The starting design is a 63-residue minibinder whose two helices lie across a largely hydrophobic surface of strands and loops. Its target is a DUF3575 domain-containing protein from Cyclobacterium, possibly a single domain of it.

Target sequence: MAQGEFSKINTYASIGAVPGLEALMNVEILINDGGYLTWYGRAGLGYSGIILAEGGPGVLAAMTLLTGKKNHHLELNGGAFVGYDNYHDDTFVLPSLDLGYRFQKPSGGILFKVKAGILGLGLGLGYSF

Starting design: DEELDRFLELYREFQEEAVGAIVALYLELDGGEGAEEVARFAEAHVDVVTDTFAEIVRRRHHR

Co-folded model of the target and the binder:
Amino acid sequence: MAQGEFSKINTYASIGAVPGLEALMNVEILINDGGYLTWYGRAGLGYSGIILAEGGPGVLAAMTLLTGKKNHHLELNGGAFVGYDNYHDDTFVLPSLDLGYRFQKPSGGILFKVKAGILGLGLGLGYSF
Amino acid sequence: DEELDRFLELYREFQEEAVGAIVALYLELDGGEGAEEVARFAEAHVDVVTDTFAEIVRRRHHR
């Protein structure tokens, strides 16, 4: 049956590299699953940066969009990371834009993703409630 | 600078390959429906990501 077709809360750890660096703990909260796309609000906490530019600890605020209503999804994620670069002693903002594949059962369980974005390639592993 | 331009060209090629592999994986697992739309989206994604990365790096390189 269609009620609560998608999990309301997802949590996952994400890492990424080349040419950037990313290590985040993330939470996603369901915004809408009634239309063609499923929308999550995403918040992350951790480390992000690009060696040739800037990097440091900070927070990510983003939106996650998923296609499809089954287990396999194309993921689009967009937002911004706000961090503090201790080397330059300054606050910085990096845009976040990723396209990826996500495994996520609508009923919940193990969540796995792989993505390509501004910072490079990334992986995520976590749980969908 | 020629070295920076070469680096950005490699970045774009890398993104094209990475995004292509991700899209292929998705289409294989989801049965391939909407392949043309997904491919178009992927091409736009590579363009935007490459341009954004280039702007960030060039701004730092020329400071």

The binder's first helix runs from the target's Leu52 and Pro19, past Leu121, to His72 and Tyr101. The second returns from the target's Leu74, along Leu97 and Ile118, to Ala53 and Glu54. Every structure and every change in binding described here comes from computation, and none has been measured. Each round edits the binder and compares the result with the reference, the best design up to that point.

## Round 1: positions 17, 30 and 38

The first edits are Glu17→Ala/Asp30→Ala/Val38→Ile. Glu17 has no steady target contact, Asp30 grazes the target's His72, and Val38 rests on its Leu74.

The set is computed to be favorable and becomes the reference. The alanines touch no more than the acids did, Ile38 stays on Leu74, and the binder's Tyr26 gains contact with His72. The larger isoleucine may fit better, or shedding negative charge may help, but no single edit can be credited.

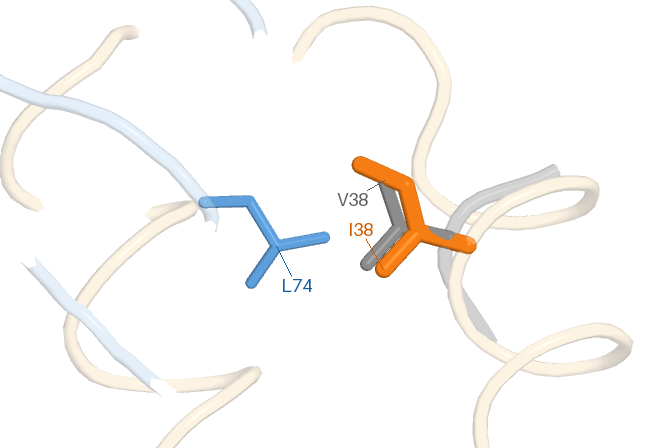
Val38→Ile beside the target's Leu74, with the old side chain in gray, the new one in orange and the target in blue. Only one of the repeated predictions is pictured each time, with dashes for its possible hydrogen bonds; the text follows the consensus of the predictions, so the two can differ.

## Round 2: position 60

Arg60→Met replaces a residue that, in the reference, lies against the target's Ala53 and forms salt bridges with Glu54 and Asp90.

The predicted effect is neutral, so the reference stands. Met60 touches Ala53 and Glu54 without pairing charges. The binder's Arg59 also loses its bridge to Glu54, and Phe7 and Val57 leave the target's Leu52. These salt bridges seem to add little, as is common when water competes for the charges.

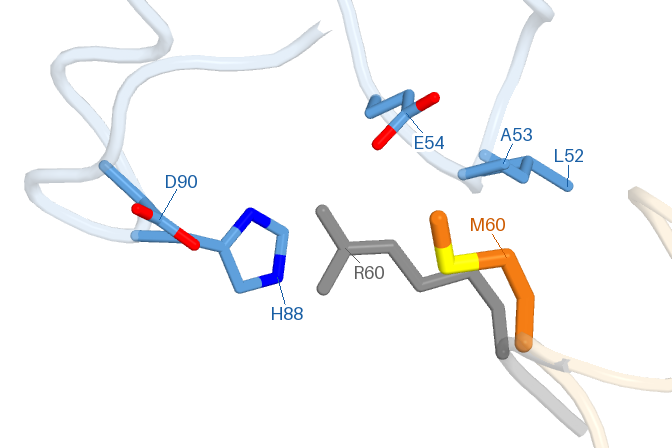
Arg60→Met with the target's Ala53, Glu54 and Asp90.

## Round 3: positions 7, 26 and 60

Next comes Phe7→Val/Tyr26→Arg/Arg60→Lys. Phe7 covers the target's Leu52, and Arg60 holds its salt bridges. Tyr26 hydrogen-bonds to the target's Thr67 and nestles among His72, His73, Leu74 and Tyr101.

This variant is expected to be a weaker binder and is dropped. Val7 has no steady contact, Arg26 keeps only His73 and Leu74, and Lys60 retains Ala53 and Glu54 but not Asp90. The second helix loses some hydrophobic contacts too. Removing both aromatic rings is a plausible cause, though the edits cannot be separated.

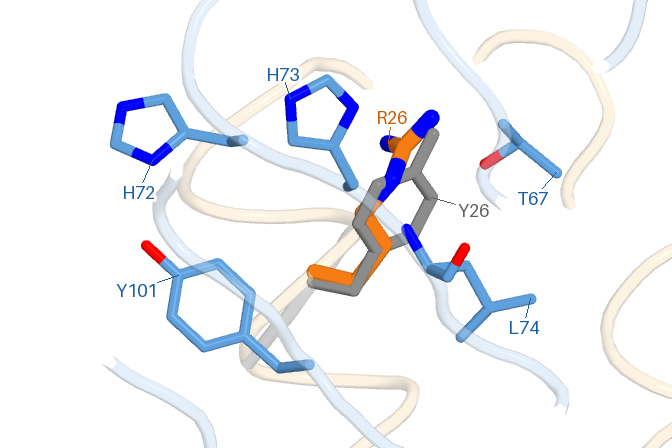
Tyr26→Arg among the target's Thr67, His72, His73, Leu74 and Tyr101.

## Round 4: positions 26, 49 and 56

Tyr26→His/Val49→Trp/Ile56→Ser alters both helices. Tyr26 occupies its site by the target's Thr67, Val49 meets Leu97, Gly117 and Ile118, and Ile56 meets Ile50, Leu94 and Pro95.

The predicted effect is strongly negative, and the reference stays. The complex can no longer be modelled with confidence, leaving no new contacts to read. Tryptophan may be too bulky for a valine's space, and serine too small and polar to replace isoleucine.

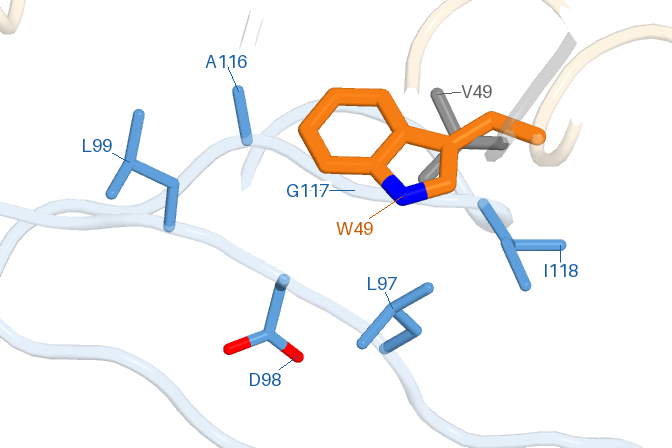
Val49→Trp near the target's Leu97, Gly117 and Ile118.

## Round 5: position 60

Arg60→Ala cuts the side chain that touches the target's Ala53 and pairs with Glu54 and Asp90 down to a methyl group.

The edit is computed to be favorable and joins the reference. Ala60 keeps only the contact with Ala53, so the contacts do not explain the gain. Alanine favors helices and has no long side chain to immobilize, which might be an advantage over both arginine and methionine.

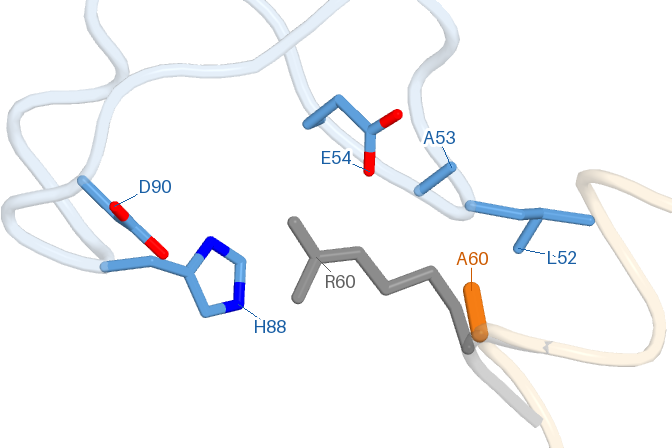
Arg60→Ala with the target's Ala53, Glu54 and Asp90.

## Round 6: positions 15, 29 and 56

In Gln15→Trp/Leu29→Phe/Ile56→Val, the glutamine being replaced hydrogen-bonds to the backbone of the target's Gly117. Leu29 leans on the target's His72 and Tyr101, and Ile56 on Ile50, Leu94 and Pro95.

A much weaker binder is expected, and the edits are discarded. No reliable placement on the target emerges. Tryptophan could disrupt the backbone hydrogen bond and crowd its surroundings, while valine could leave a gap, but both explanations are conjecture.

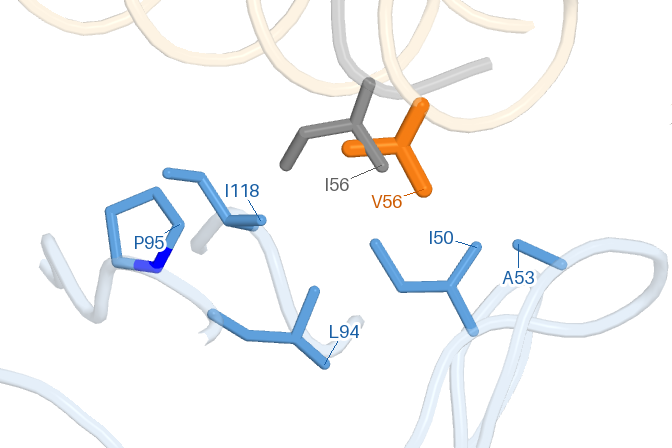
Ile56→Val by the target's Ile50, Leu94 and Pro95.

## Round 7: positions 19, 49 and 53

The edits are Val19→Leu/Val49→Ser/Phe53→His. Val19 only brushes the target's Leu99 and Ala116. Val49 sits on Leu97, Gly117 and Ile118, and Phe53 on Pro19, Ile50 and Ile118.

Together they are computed to be highly unfavorable and are not kept. Leu19 settles against Leu99, but Ser49 loses Leu97 and His53 loses Ile118. The binder's Ala18, Ile22 and Val48 give up contacts as well. Polar groups on this hydrophobic patch probably shed water without finding replacement partners.

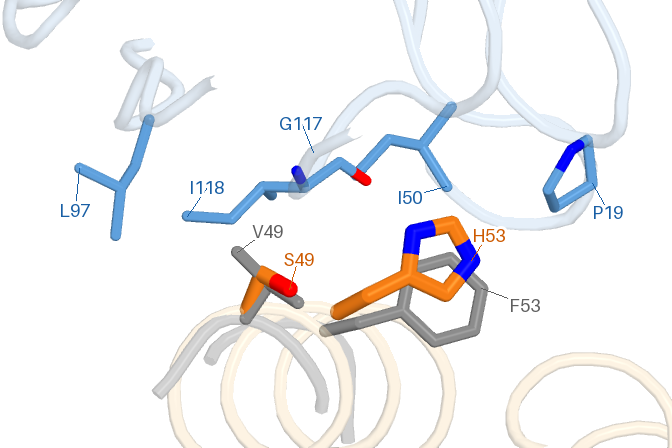
Phe53→His and Val49→Ser with the target's Pro19, Ile50, Leu97, Gly117 and Ile118.

## Round 8: position 22

Ile22→Ser changes a residue that spans neighboring target strands, touching Gly100, Tyr101, Val114, Lys115 and Ala116.

The predicted effect is negative, and isoleucine stays. Ser22 reaches only Gly100. The binder's Phe14 gains the target's Gly120, while Ala18 loses Leu121. Because glycine has no side chain, it can leave a hollow on a sheet, which isoleucine probably fills and serine cannot.

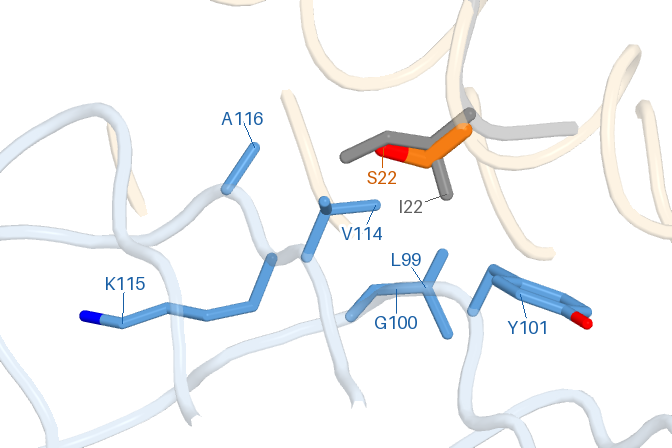
Ile22→Ser over the target's Gly100, Tyr101, Val114, Lys115 and Ala116.

## Round 9: positions 41, 42 and 49

Phe41→Val/Ala42→Met/Val49→Asn falls entirely in the second helix. Phe41 contacts the target's Leu76 and Leu99, Ala42 skims Leu99, and Val49 lies against Leu97, Gly117 and Ile118.

The design is expected to be a far weaker binder, so the reference holds. Val41 keeps only Leu76, and Met42 still hardly meets Leu99. Asn49 touches Ile118 and hydrogen-bonds to the backbone of Leu97, but loses valine's packing on Leu97 and Gly117. A new hydrogen bond may be poor payment for lost hydrophobic fit.

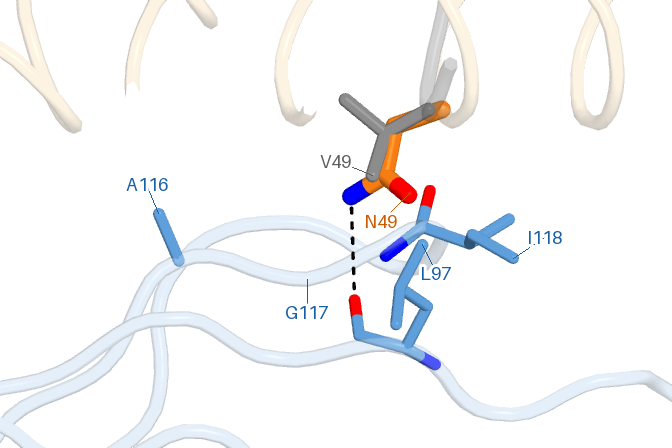
Val49→Asn with the target's Leu97, Gly117 and Ile118.

## Round 10: position 14

Phe14→Gln swaps a ring that rests on the target's Leu121 for a polar amide.

Predicted binding is about unchanged, and the edit is not adopted. Gln14 just grazes the target's Val18, while the binder's Ala18 loses Leu121 and Phe53 loses Ile118. The Leu121 contact appears to contribute little.

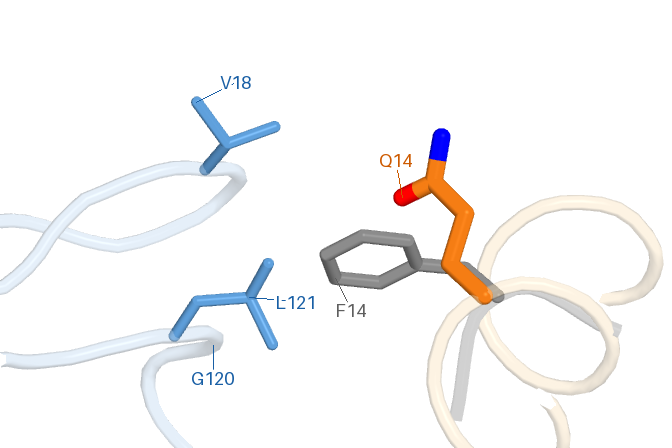
Phe14→Gln near the target's Val18, Gly120 and Leu121.

## Round 11: position 41

Phe41→Val now appears alone, shrinking the side chain that touches the target's Leu76 and Leu99.

It is computed to be neutral, leaving the reference in place. Val41 holds Leu76 but not Leu99, and the binder's Ala18 slips off Leu121. This suggests that the loss in round 9 came from Ala42→Met, Val49→Asn or the combination.

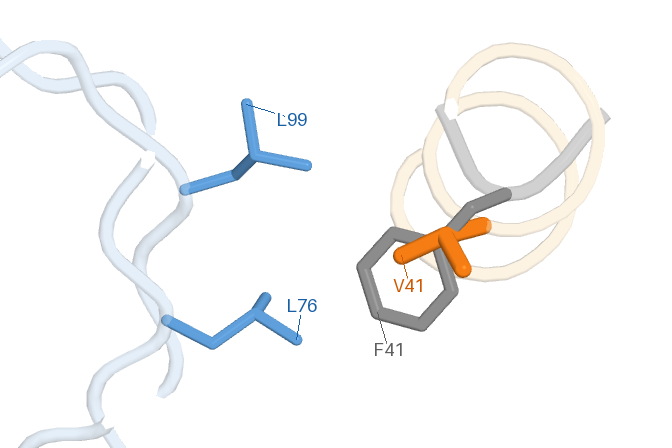
Phe41→Val with the target's Leu76 and Leu99.

## Round 12: position 41

Phe41→Leu puts a different aliphatic residue in place of the ring on the target's Leu76 and Leu99.

The predicted effect is negligible, and phenylalanine remains. Leu41 makes only glancing contact with Leu74 and Leu99. With valine also tolerated, close packing here seems optional.

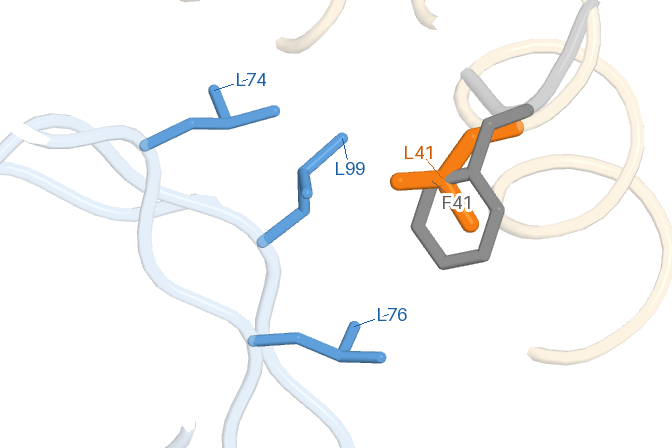
Phe41→Leu beside the target's Leu74, Leu76 and Leu99.

## Round 13: position 25

Leu25→Met edits a residue lying against the target's Tyr101.

The variant is expected to bind about as well as the reference, which is retained. Met25 keeps the same contact, probably because the two side chains are similar in size and hydrophobicity.

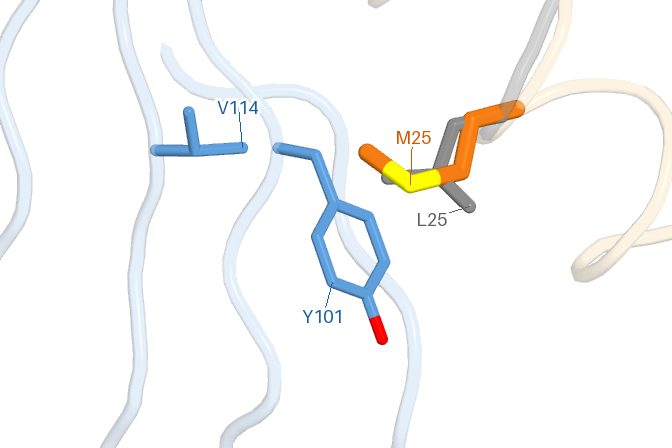
Leu25→Met with the target's Tyr101 and Val114.

## Round 14: positions 26, 29 and 38

This round brings Tyr26→Phe/Leu29→Glu/Ile38→Leu. Tyr26 hydrogen-bonds to the target's Thr67 amid His72, His73, Leu74 and Tyr101. Leu29 shares His72 and Tyr101, and Ile38 shares Leu74.

The combination is computed to be unfavorable and is set aside. Phe26, lacking a hydroxyl, loses the Thr67 bond, and its His72 contact goes too. Glu29 and Leu38 keep their predecessors' partners. The missing bond, a charge against Tyr101 or the altered branching at position 38 could each contribute.

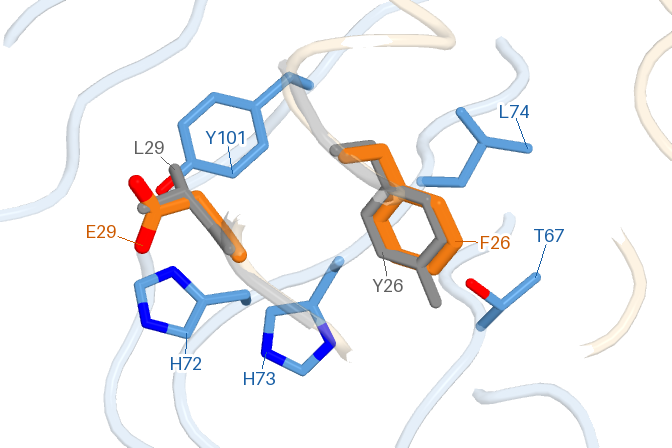
Tyr26→Phe and Leu29→Glu with the target's Thr67, His72, His73, Leu74 and Tyr101.

## Round 15: position 29

Leu29→Phe, on its own, enlarges the residue that contacts the target's His72 and Tyr101.

No real change in binding is predicted, so leucine stays. Phe29 touches the same residues, and there appears to be room for its ring. The loss in round 6 therefore more likely involves Gln15→Trp or Ile56→Val.

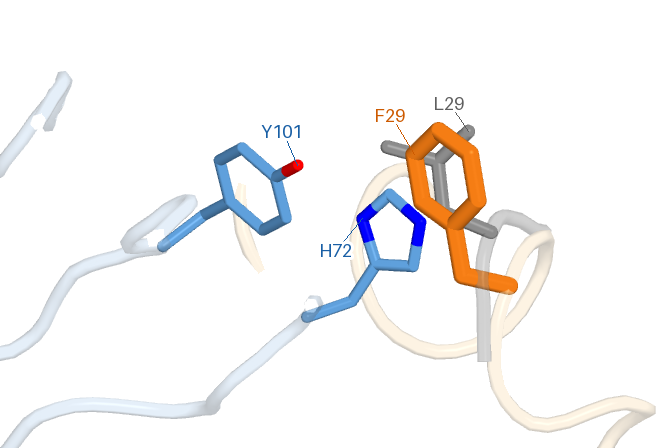
Leu29→Phe against the target's His72 and Tyr101.

## Round 16: position 53

Phe53→Ser removes the ring seated among the target's Pro19, Ile50 and Ile118.

The predicted effect is sharply negative, and the edit is rejected. Ser53 scarcely reaches Ile118. The binder's Tyr11 also loses its hydrogen bond to the Ile118 backbone, and Thr52 parts from the target's Pro95. The ring probably both fills a hydrophobic site and steadies its neighbors, consistent with round 7, which put histidine here.

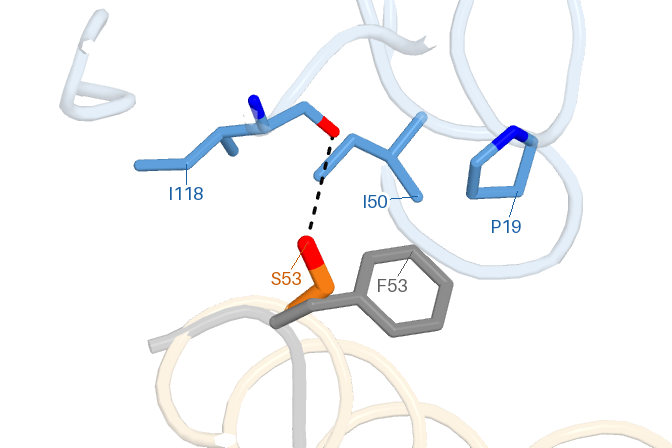
Phe53→Ser with the target's Pro19, Ile50 and Ile118.

## Round 17: position 22

Ile22→Asp places an acid where isoleucine covers the target's Gly100, Tyr101, Val114, Lys115 and Ala116.

The result is expected to be a weaker binder, and the reference is kept. Asp22 touches only Gly100 and Val114, forming no salt bridge with Lys115, and the binder's Ala18 loses Leu121. Like serine, aspartate seems too short and polar for this site.

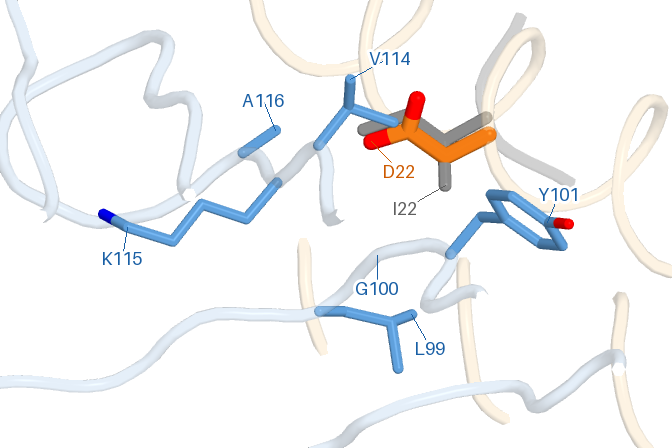
Ile22→Asp over the target's Gly100, Tyr101, Val114, Lys115 and Ala116.

## What this target wants

The best design overall is the reference from round 5, carrying Glu17→Ala/Asp30→Ala/Val38→Ile/Arg60→Ala. Its interface is modelled with confidence, and it is expected to be a stronger binder than the start.

Final design: DEELDRFLELYREFQEAAVGAIVALYLELAGGEGAEEIARFAEAHVDVVTDTFAEIVRRAHHR

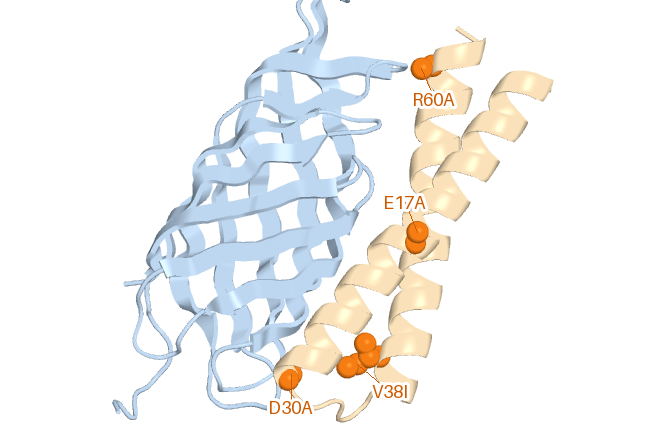
The final complex, with the target in pale blue, the binder in pale orange and the side chains that differ from the start as orange spheres.

The predictions favor hydrophobic anchors on both helices. Single edits make the clearest case for a large nonpolar side chain at binder position 53, among the target's Pro19, Ile50 and Ile118, and for one like isoleucine at 22, over Gly100 and Val114. Combined edits suggest, less firmly, keeping a compact hydrophobe at 49, isoleucine at 56, tyrosine at 26 with its bond to the target's Thr67, and glutamine at 15 with its bond to the Gly117 backbone.

Binder positions 14, 25, 29 and 41 tolerate the single edits tried, without predicted gain. At 60, alanine is favored over a salt-bridging arginine. The predictions argue against small polar or charged residues at the anchors, and hint that a bulky ring at 49 is best avoided too.